# Reading a nanobody interface on ribosomal protein uL29

The target is the large ribosomal subunit protein uL29 from Bacteroidota, shown here as a sequence that may be one domain of it, and the binder is a nanobody. Residues are numbered sequentially along each chain.

Target sequence: MKYADIKTLPNKELVERYKEEKKRLTKMRFQNTVAQIENPHKMKEARKDVARMLTELNSRRQEAEMNAIERKINQSQEN

Starting binder sequence: QVQLVESGGGLVQAGGSLRLSCVVSGSIFSHDIVGWYRQAPGKQRELVAAISGDGRTAYVDSVKGRFTISKDNAKKTVYLQMNSLKPEDTADYFCNLMIFGPPRGRVWGQGTQVTVSS

Backbone model:
């Protein structure tokens, strides 16, 4: 999944997809531990997708916090 | 474990300059918000300036044009350049790291004292 596609997701859906992809990555790691062969390309792509989704979630949270800071500053009545 | 260490405080004459540093350890840093706060005796701790992971800044009106917040991701350090200092800038200055995680958290430094004499 490309980063541009991740950026279009609503917050709720992005959180759900992030959780789903983390679960899938954990399953792949377990399968490799018990000598069940997974496609290494699929594991690498899953890691990339998890990292991209977390990056976008954190970017959204940072922007929301900076907006809140600026609102508090603008509401302050410094006489 | 995340730790913040402020430095660069001291005694300076009005009109002078100081540069504060906040060194962060135990965090990725580049994805976090860092704020500088100050607390004068008998007053509540107040925000001075903040910088986001992507470099967006915010300043309270009383310091705009005099103070500049900046960061160095390689050194995991946030700076507060304080110019044209006034006696009313006298306070204990603290950095605060806002971590978006997971897990989310806020971490404070121990503070560095700035005293501006008239």
């Amino acid at each position: 999944m490309k980063y541009a596609d991740i950026k279009t997701l609503p917050n709720k859906e992005l959180v759900e997809r992030y959780k789903e992809e983390k679960k899938r990555l954990t399953k792949m790691r377990f399968q490799n531990t018990v000598a069940q062969i997974e496609n290494p390309h699929k594991m690498k792509e899953a890691r990339k997708d998890v990292a991209r989704m977390l990056t976008e979630l954190n970017s959204r949270r940072q922007e929301a916090e900076m907006n809140a800071i600026e609102r508090k500053i603008n509401q302050s009545q410094e006489n | 474990q995340v730790q913040l260490v402020e430095s660069g405080g001291g005694l300076v004459q009005a009109g002078g300059s100081l540069r504060l540093s906040c060194v962060v350890s135990g965090s990725i840093f580049s994805h976090d918000i860092v704020g500088w706060y100050r607390q004068a005796p008998g007053k509540q701790r107040e925000l001075v300036a903040a910088i986001s992971g992507d470099g967006r800044t915010a300043y309270v009106d009383s310091v705009k044009g005099r103070f500049t917040i900046s960061k160095d991701n390689a050194k995991k350090t946030v700076y507060l350049q304080m110019n044209s200092l006034k006696p009313e800038d006298t306070a204990d200055y603290f950095c605060n790291l806002m971590i978006f995680g997971p897990p989310r958290g806020r971490v404070w430094g121990q503070g560095t004292q700035v005293t501006v004499s008239s």

Nobody has measured binding for any of these designs: the structures and the verdicts on affinity are all computed predictions.

## CDR3 against the target's helices

Is Phe100 to Asp, together with Gly101 to Gln, a neutral change as far as binding goes? No, it is predicted to be strongly detrimental, so the starting design remains the parent. Both residues sit in CDR3. In the parent, Phe100 lies against the target's Asn58, Arg61, Gln62 and Glu65, while the backbone of Gly101 hydrogen-bonds to Asn58. The model gives no trustworthy placement for the altered pair. A likely part of the trouble is that Asp swaps a broad, greasy ring for a small negative charge close to the target's Glu65. What Gln101 contributes cannot be separated from that.

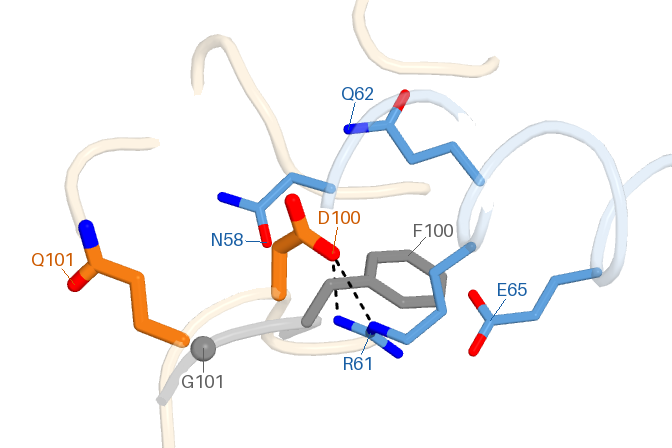
Binder changes Phe100 to Asp and Gly101 to Gln, with the old side chains in gray, the new ones in orange and target residues Asn58, Arg61, Gln62 and Glu65 in blue. Only one of the repeated predictions is pictured each time, with dashes for its possible hydrogen bonds; the description keeps to bonds found in a majority of the models.

In what direction, if any, would Met98 to Trp with Phe100 to Leu move binding to the target? Downward, and by a large predicted margin; the parent is unchanged. Met98, also in CDR3, rests on the target's Glu65, beside the wider footprint of Phe100. Here the replacements are both hydrophobic, so polarity cannot be the complaint. Leu lacks the flat aromatic face of Phe, and Trp is much bulkier than Met, so a mismatch of shape is a reasonable guess. With no reliable position for either new side chain, it stays a guess.

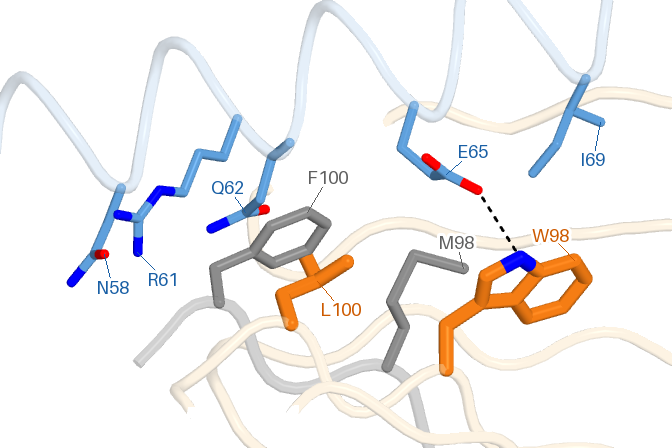
Binder changes Met98 to Trp and Phe100 to Leu, drawn with target residues Asn58, Arg61, Gln62, Glu65 and Ile69.

## Where the loops share the surface

True or false: Ile33 to Met, made along with Gly101 to Phe, would boost the binder's affinity for the target? False; predicted affinity goes down, a plain loss, and the parent keeps its place. Ile33 belongs to CDR1 and nestles against the target's Gln62, Glu65 and Met66. Gly101 has no side chain at all, and its backbone hydrogen bond reaches Asn58. Putting a large ring there may crowd a spot where glycine fits closely. The new contacts are not modelled with confidence, so the share owed to Met33 is unknown.

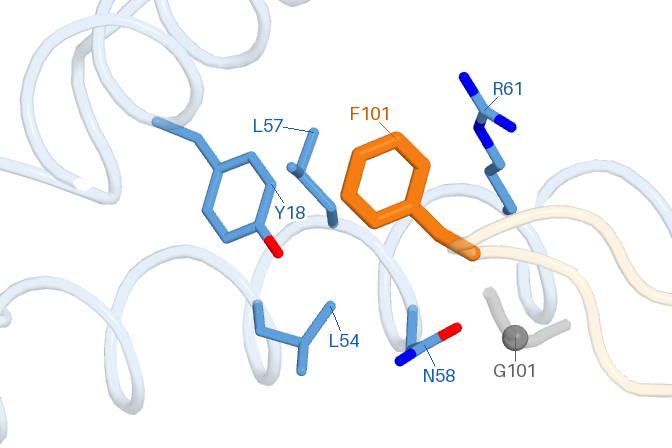
Binder change Gly101 to Phe, drawn with target residues Tyr18, Leu54, Leu57, Asn58 and Arg61.

With Ser52 to Gly and Pro102 to Ala, is binding to the target tightened or loosened? Loosened, by the look of the prediction, and severely; the parent is not replaced. Ser52 in CDR2 touches the target's Met66, and Pro102 in CDR3 touches Leu54. Both changes trim the binder, leaving less side chain to cover the target at either end of the site. That lost surface may explain the drop, though two such small trims would not obviously cost this much, and the contacts of the new version are too uncertain to settle it.

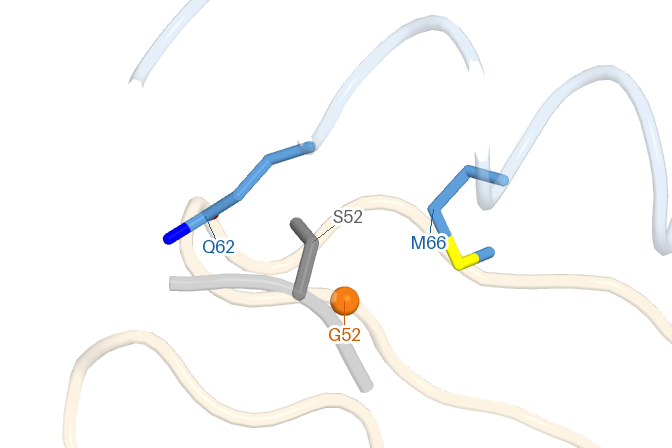
Binder change Ser52 to Gly, drawn with target residues Gln62 and Met66.

Is Ala58 to Leu, joined by Arg106 to Leu, a neutral change as far as binding goes? No, it is predicted to be beneficial, a plain improvement, and this double change becomes the new parent. Ala58, in CDR2, only grazes the target's Met66, Ile69, Glu70 and Ile73. Leu58 settles firmly against Met66, Ile69 and Glu70. Over in CDR3, Arg106 gives up a salt bridge with the target's Glu65, and Leu106 finds no lasting partner. The gain in hydrophobic cover beside Met66 and Ile69 probably outweighs the lost charge pair, although the two changes are never tested apart.

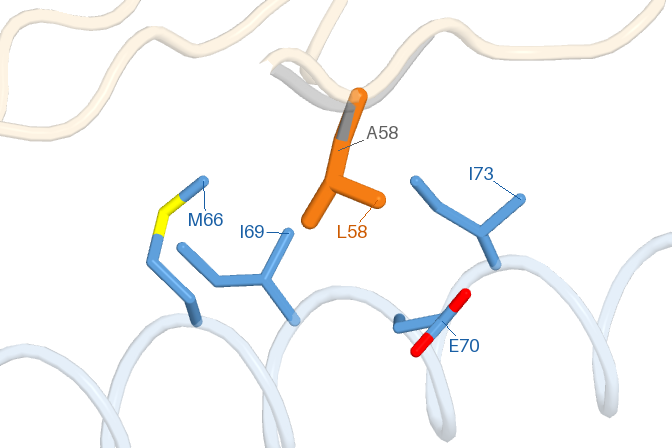
Binder change Ala58 to Leu, drawn with target residues Met66, Ile69, Glu70 and Ile73.

In what direction, if any, would Ile33 to Ser plus Gly53 to Leu move binding to the target? Downward, with a large predicted loss, so the parent carries on with Leu58 and Leu106. Ile33 is the CDR1 residue against the target's Gln62, Glu65 and Met66; Gly53, in CDR2, hydrogen-bonds to Gln62 through its backbone. Ser is smaller and more polar than Ile, which should suit Met66 less well. Leu53 adds bulk where there was none. Neither new residue can be placed dependably, so the blame cannot be divided.

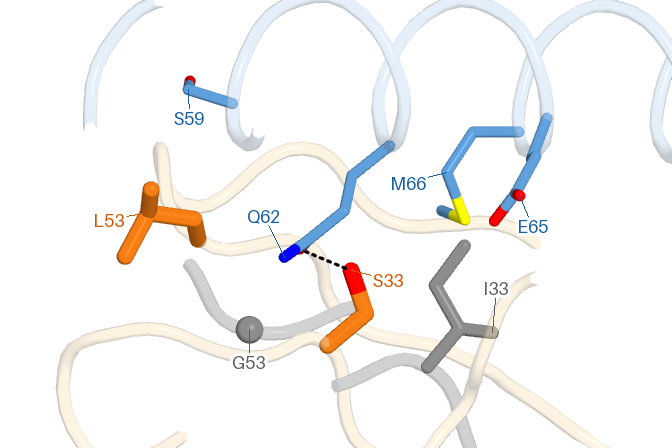
Binder changes Ile33 to Ser and Gly53 to Leu, drawn with target residues Ser59, Gln62, Glu65 and Met66.

True or false: Gly53 to Lys with Met98 to Asn would boost the binder's affinity for the target? False; the predicted affinity falls plainly, and the parent holds. Lys53 does gain a foothold in this round, lying along the target's Ser59 and Gln62, but the backbone hydrogen bond of Gly53 to Gln62 is gone. Asn98 merely skims Glu65, where Met98 had rested. Elsewhere in CDR3, Phe100 loses Asn58, Gly101 loses its hydrogen bond to Asn58, and Pro102 loses Leu54. The new lysine contact seems too little to repay that wider loss.

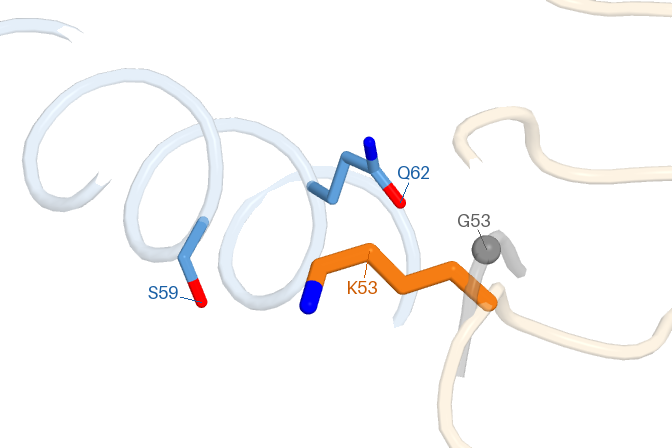
Binder change Gly53 to Lys, drawn with target residues Ser59 and Gln62.

## CDR3 and its neighbors

With Met98 to Ile and Gly105 to Ile, is binding to the target tightened or loosened? Seemingly neither: the prediction is about level, and the parent is kept. Ile98 covers the target's Glu65 just as Met98 did, and residue 105, late in CDR3, has no steady contact before or after. Around them the loop rearranges. The backbone hydrogen bond of Gly101 moves from Asn58 to Arg61, Arg104 picks up a salt bridge with Glu65, and Pro102 drops its contact with Leu54. Gains and losses may simply cancel.

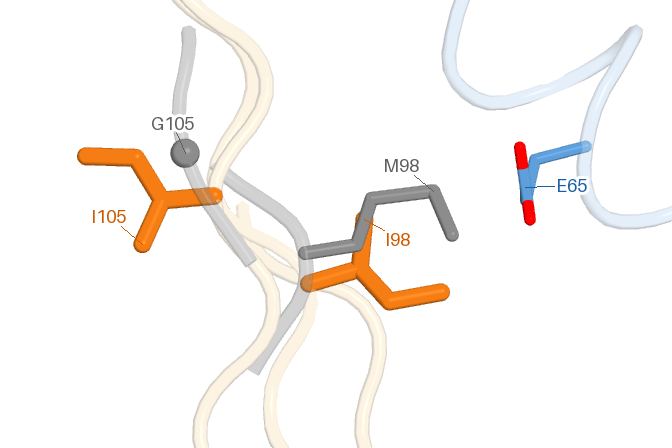
Binder changes Met98 to Ile and Gly105 to Ile, drawn with target residue Glu65.

Is Phe100 to Glu, paired with Gly101 to Thr, a neutral change as far as binding goes? No, it is predicted to be plainly detrimental, and the parent survives. Glu100 does form a salt bridge with the target's Arg61, which sounds like a bargain. Yet it no longer covers Asn58, Gln62 or Glu65, as Phe100 did. Thr101 has no steady contact in place of the glycine's backbone hydrogen bond to Asn58, while Ser52 lets go of Gln62 and Pro102 of Leu54. One charge pair probably cannot stand in for so much shared surface.

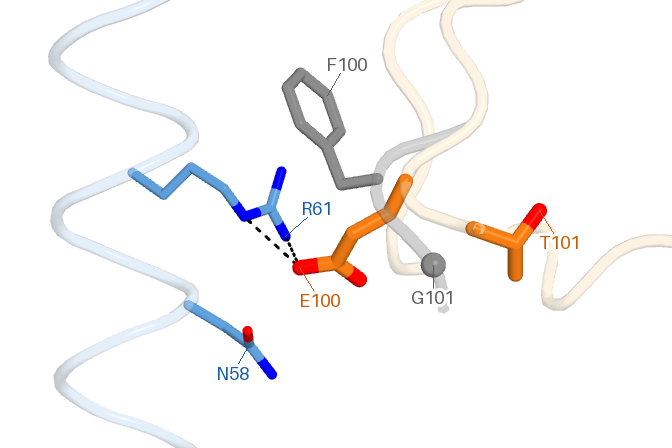
Binder changes Phe100 to Glu and Gly101 to Thr, with the old binder laid onto the new pose and target residues Asn58 and Arg61 drawn.

In what direction, if any, would Tyr59 to Leu, again with Phe100 to Glu, move binding to the target? Downward, by a large predicted step, leaving the parent alone. Tyr59, at the end of CDR2, hardly meets the target, just brushing Ile73. Phe100 has far more to lose: its contacts with Asn58, Arg61, Gln62 and Glu65. Replacing that ring with a negative charge near Glu65 is the likelier source of harm, but the change at 59 may add to it. The modelled pose is too unsure to say whether the salt bridge to Arg61 forms this time.

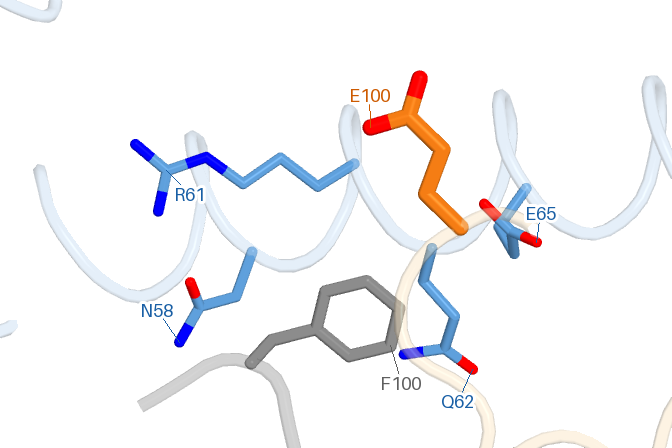
Binder change Phe100 to Glu, with the variant laid onto the earlier design's pose and target residues Asn58, Arg61, Gln62 and Glu65 drawn.

True or false: Ile33 to Phe combined with Phe100 to Tyr would boost the binder's affinity for the target? False; predicted affinity goes down sharply, and the parent stays. These look like gentle changes. Phe33 is still hydrophobic, and Tyr100 is still aromatic. But Phe is larger than Ile at the CDR1 spot facing Gln62, Glu65 and Met66, and Tyr brings a polar hydroxyl to the CDR3 patch over Asn58, Arg61, Gln62 and Glu65. Either difference could matter in a tight fit; with no dependable contacts for the new pair, the cause stays open.

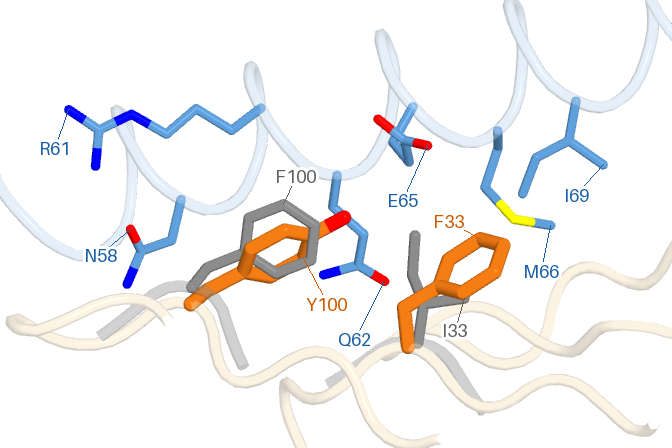
Binder changes Ile33 to Phe and Phe100 to Tyr, with the variant laid onto the earlier design's pose and target residues Asn58, Arg61, Gln62, Glu65, Met66 and Ile69 drawn.

## CDR2 and CDR1 side by side

With Arg56 to Tyr and Leu58 to Asn, is binding to the target tightened or loosened? Loosened, according to the prediction, and heavily; the parent goes on as before. Both residues lie in CDR2. Arg56 is busy: it rests on the target's Met66, hydrogen-bonds to Asn67 and forms a salt bridge with Glu70. Leu58 covers Met66, Ile69 and Glu70. Tyr has no positive charge to offer Glu70, and Asn is a polar stand-in beside Met66 and Ile69. Both swaps plausibly hurt, though the model cannot place the new side chains well enough to weigh them.

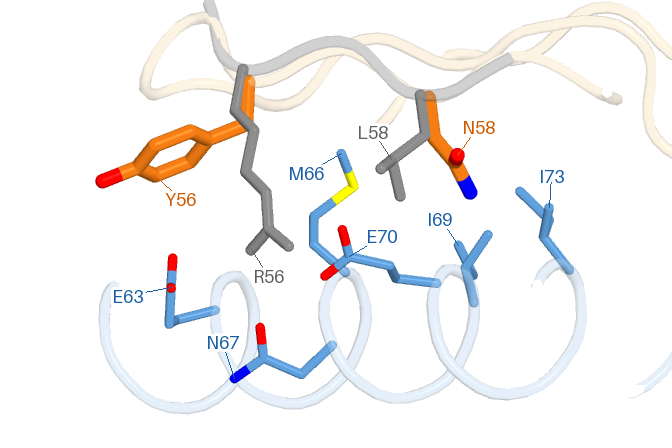
Binder changes Arg56 to Tyr and Leu58 to Asn, with the variant laid onto the earlier design's pose and target residues Glu63, Met66, Asn67, Ile69, Glu70 and Ile73 drawn.

Is Ile33 to Trp, alongside Gly53 to Ser, a neutral change as far as binding goes? No, it is predicted to be detrimental, a plain loss, and the parent is retained. The whole binder sits differently on the target in this round. Trp33 ends up against Ile73, away from the Gln62, Glu65 and Met66 that Ile33 covers. Ser53 makes no steady contact, so the backbone hydrogen bond to Gln62 disappears too. The size of Trp may be what forces the shift, but the two changes arrive together.

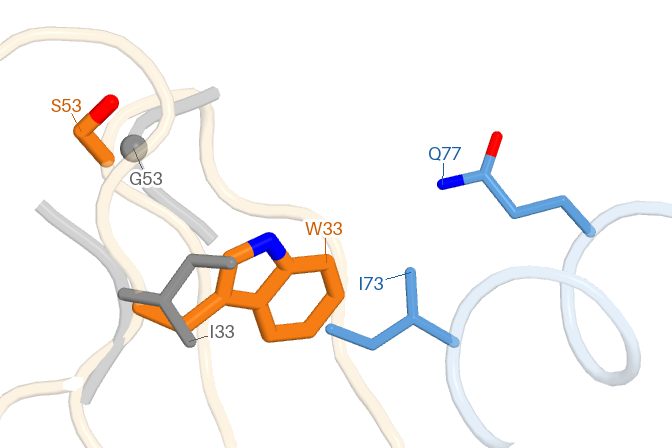
Binder changes Ile33 to Trp and Gly53 to Ser, with the old binder laid onto the new pose and target residues Ile73 and Gln77 drawn.

In what direction, if any, would Gly53 to Pro with Asp54 to Leu move binding to the target? No direction; the prediction stays put, and so does the parent. Pro53 lies against the target's Gln62 but lacks the backbone hydrogen bond that Gly53 made there. Asp54, its CDR2 neighbor, only skims Gln62, and Leu54 has no steady contact at all. Ser52 also loses its touch on Gln62. The side-chain contact from Pro53 may make up for the missing hydrogen bond, which suggests that this bond is not essential.

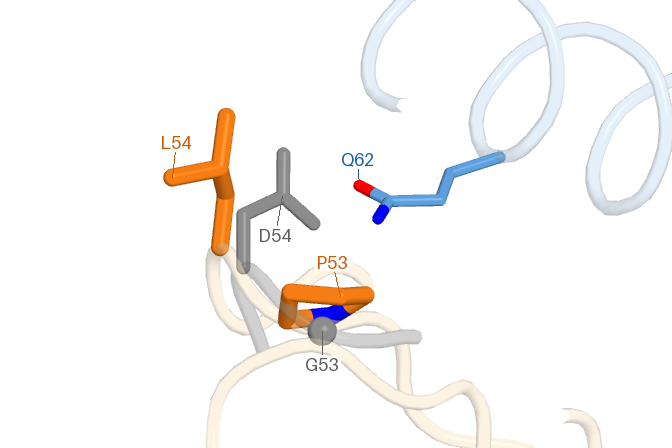
Binder changes Gly53 to Pro and Asp54 to Leu, drawn with target residue Gln62.

True or false: Ile33 to His, together with Ser52 to Leu, would boost the binder's affinity for the target? False; affinity is predicted to drop a long way, and the parent remains. In the parent, Ile33 meets Gln62, Glu65 and Met66, and Ser52 meets Gln62 and Met66, so the two work on neighboring parts of one patch. His is more polar than Ile, and Leu is larger than Ser. The pair may therefore disturb both the greasiness and the fit around Met66, but the uncertain pose gives no way to confirm it.

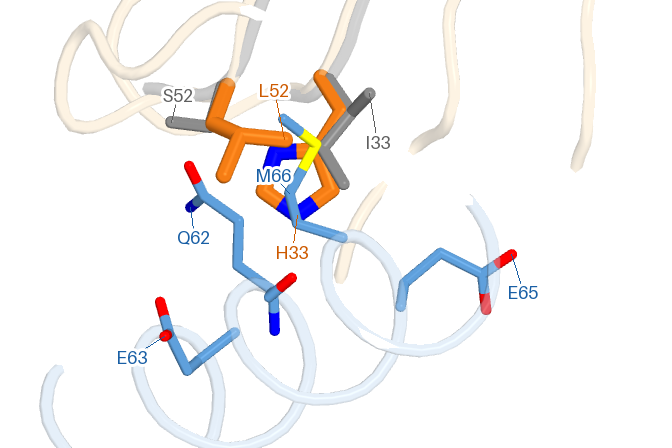
Binder changes Ile33 to His and Ser52 to Leu, with the variant laid onto the earlier design's pose and target residues Gln62, Glu63, Glu65 and Met66 drawn.

## Across all three loops

With Leu58 to Ile and Phe100 to Trp, is binding to the target tightened or loosened? Loosened, by the look of the prediction, to a plain degree; the parent is still the one to beat. Ile58 keeps every contact of Leu58, with Met66, Ile69 and Glu70. Trp100, though, holds only Arg61, losing Asn58, Gln62 and Glu65. Gly101 and Pro102 lose their contacts with Asn58 and Leu54, and Ser52 loses Gln62. The contacts therefore point toward the larger Trp ring as the poorer fit, without proving that Ile58 is harmless.

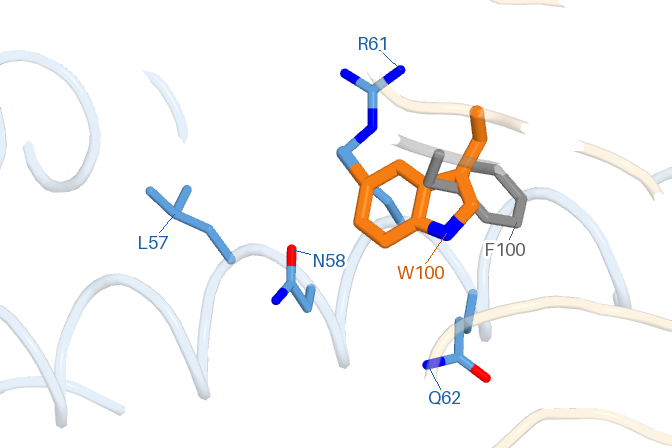
Binder change Phe100 to Trp, with the old binder laid onto the new pose and target residues Leu57, Asn58, Arg61 and Gln62 drawn.

Is Asp32 to Asn, with Gly53 to Ala, a neutral change as far as binding goes? No, it is predicted to be plainly beneficial, and the pair is carried into a new parent. Asp32, in CDR1, has no steady contact; Asn32 hydrogen-bonds to the target's Gln62 through its backbone. Ala53 only brushes Gln62, and both Gly53 and His31 give up their backbone hydrogen bonds to it. In exchange, His31 gains Thr55, Asn58 and Ser59. That broader CDR1 contact probably drives the improvement, though which change brings it about is not isolated.

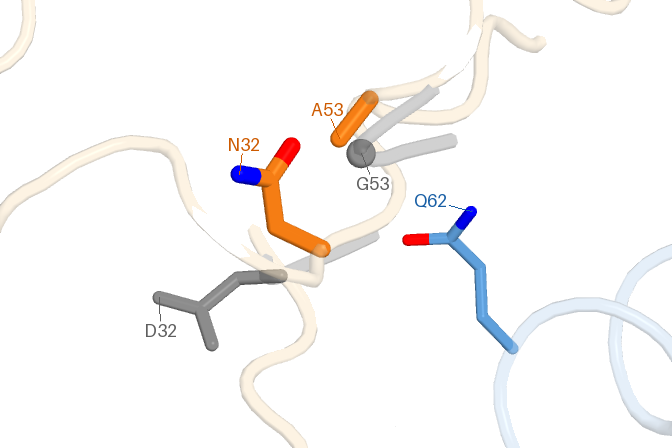
Binder changes Asp32 to Asn and Gly53 to Ala, drawn with target residue Gln62.

In what direction, if any, would Ile33 to Glu plus Leu58 to Phe move binding to the target? Downward, with a large predicted loss, and the parent with Asn32 and Ala53 stands. Ile33 still covers Gln62, Glu65 and Met66 there, and Leu58 covers Met66, Ile69 and Glu70. Glu33 would bring a negative charge toward the target's own Glu65, a likely source of repulsion. Phe58 stays hydrophobic but is bulkier; its part in the loss is unclear, since neither residue is placed with confidence.

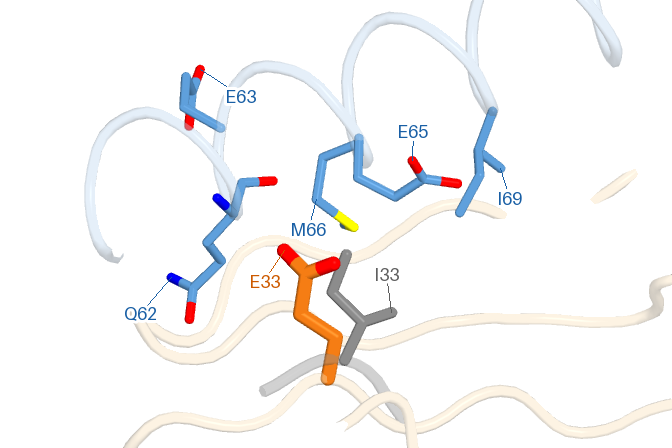
Binder change Ile33 to Glu, with the variant laid onto the earlier design's pose and target residues Gln62, Glu63, Glu65, Met66 and Ile69 drawn.

The best design overall thus carries Asp32 to Asn, Gly53 to Ala, Ala58 to Leu and Arg106 to Leu. It is predicted to bind far better than the starting design, with moderate confidence in its modelled interface.

Final binder sequence: QVQLVESGGGLVQAGGSLRLSCVVSGSIFSHNIVGWYRQAPGKQRELVAAISADGRTLYVDSVKGRFTISKDNAKKTVYLQMNSLKPEDTADYFCNLMIFGPPRGLVWGQGTQVTVSS

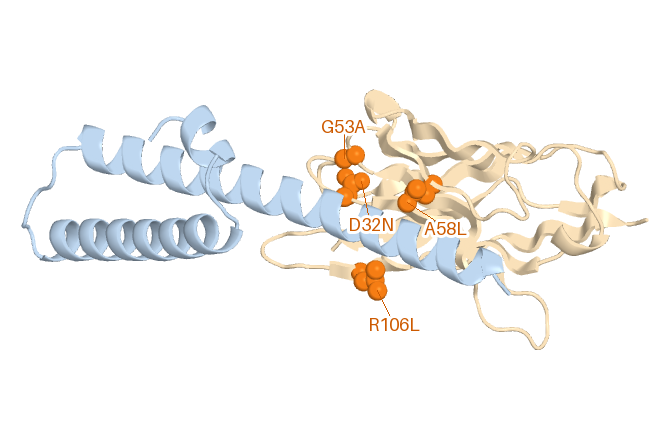
The whole final complex, with the target in pale blue, the binder in pale orange and the side chains that differ from the start as orange spheres.

## What this target wants from a binder

The predictions favor a hydrophobic center with charge at its edge. Ile33 and Leu58 cover the stretch around the target's Met66. At 33, Met, Ser, Phe, Trp, His and Glu all appear in losing pairs, so Ile is the safe choice, even though no round tests it alone. At 58, Leu is favored over the original Ala; Ile keeps the contacts, while Asn and Phe appear only in losing pairs.

In CDR3, Phe100 looks like the broadest anchor, reaching Asn58, Arg61, Gln62 and Glu65. Asp, Glu, Leu, Tyr and Trp all accompany losses there, and even a salt bridge to Arg61 does not rescue Glu. Gly101 is best left small, with its backbone free to reach Asn58. Pro102 is worth keeping for Leu54, with less certainty. Position 98 accepts Met or Ile; Asn and Trp come with losses.

Arg56 suits the acidic edge, where the final model pairs it with Glu63 and Glu70. Ser52 is also best kept, since both Gly and Leu appear in losing pairs. Position 53 is more forgiving: Ala and Pro are tolerated in their pairs, while Leu, Lys and Ser are not. Asn32 and His31 together offer Gln62 and its neighbors a useful CDR1 contact.

What to avoid, then, is negative charge at 33 or 100, and oversized side chains where the fit is close. A new contact is no guarantee either: Lys53 and Glu100 each gain one while the surrounding interface shrinks. Since every round changes two residues, these lessons are strongest where several different partners tell the same story, as they do at 33 and 100.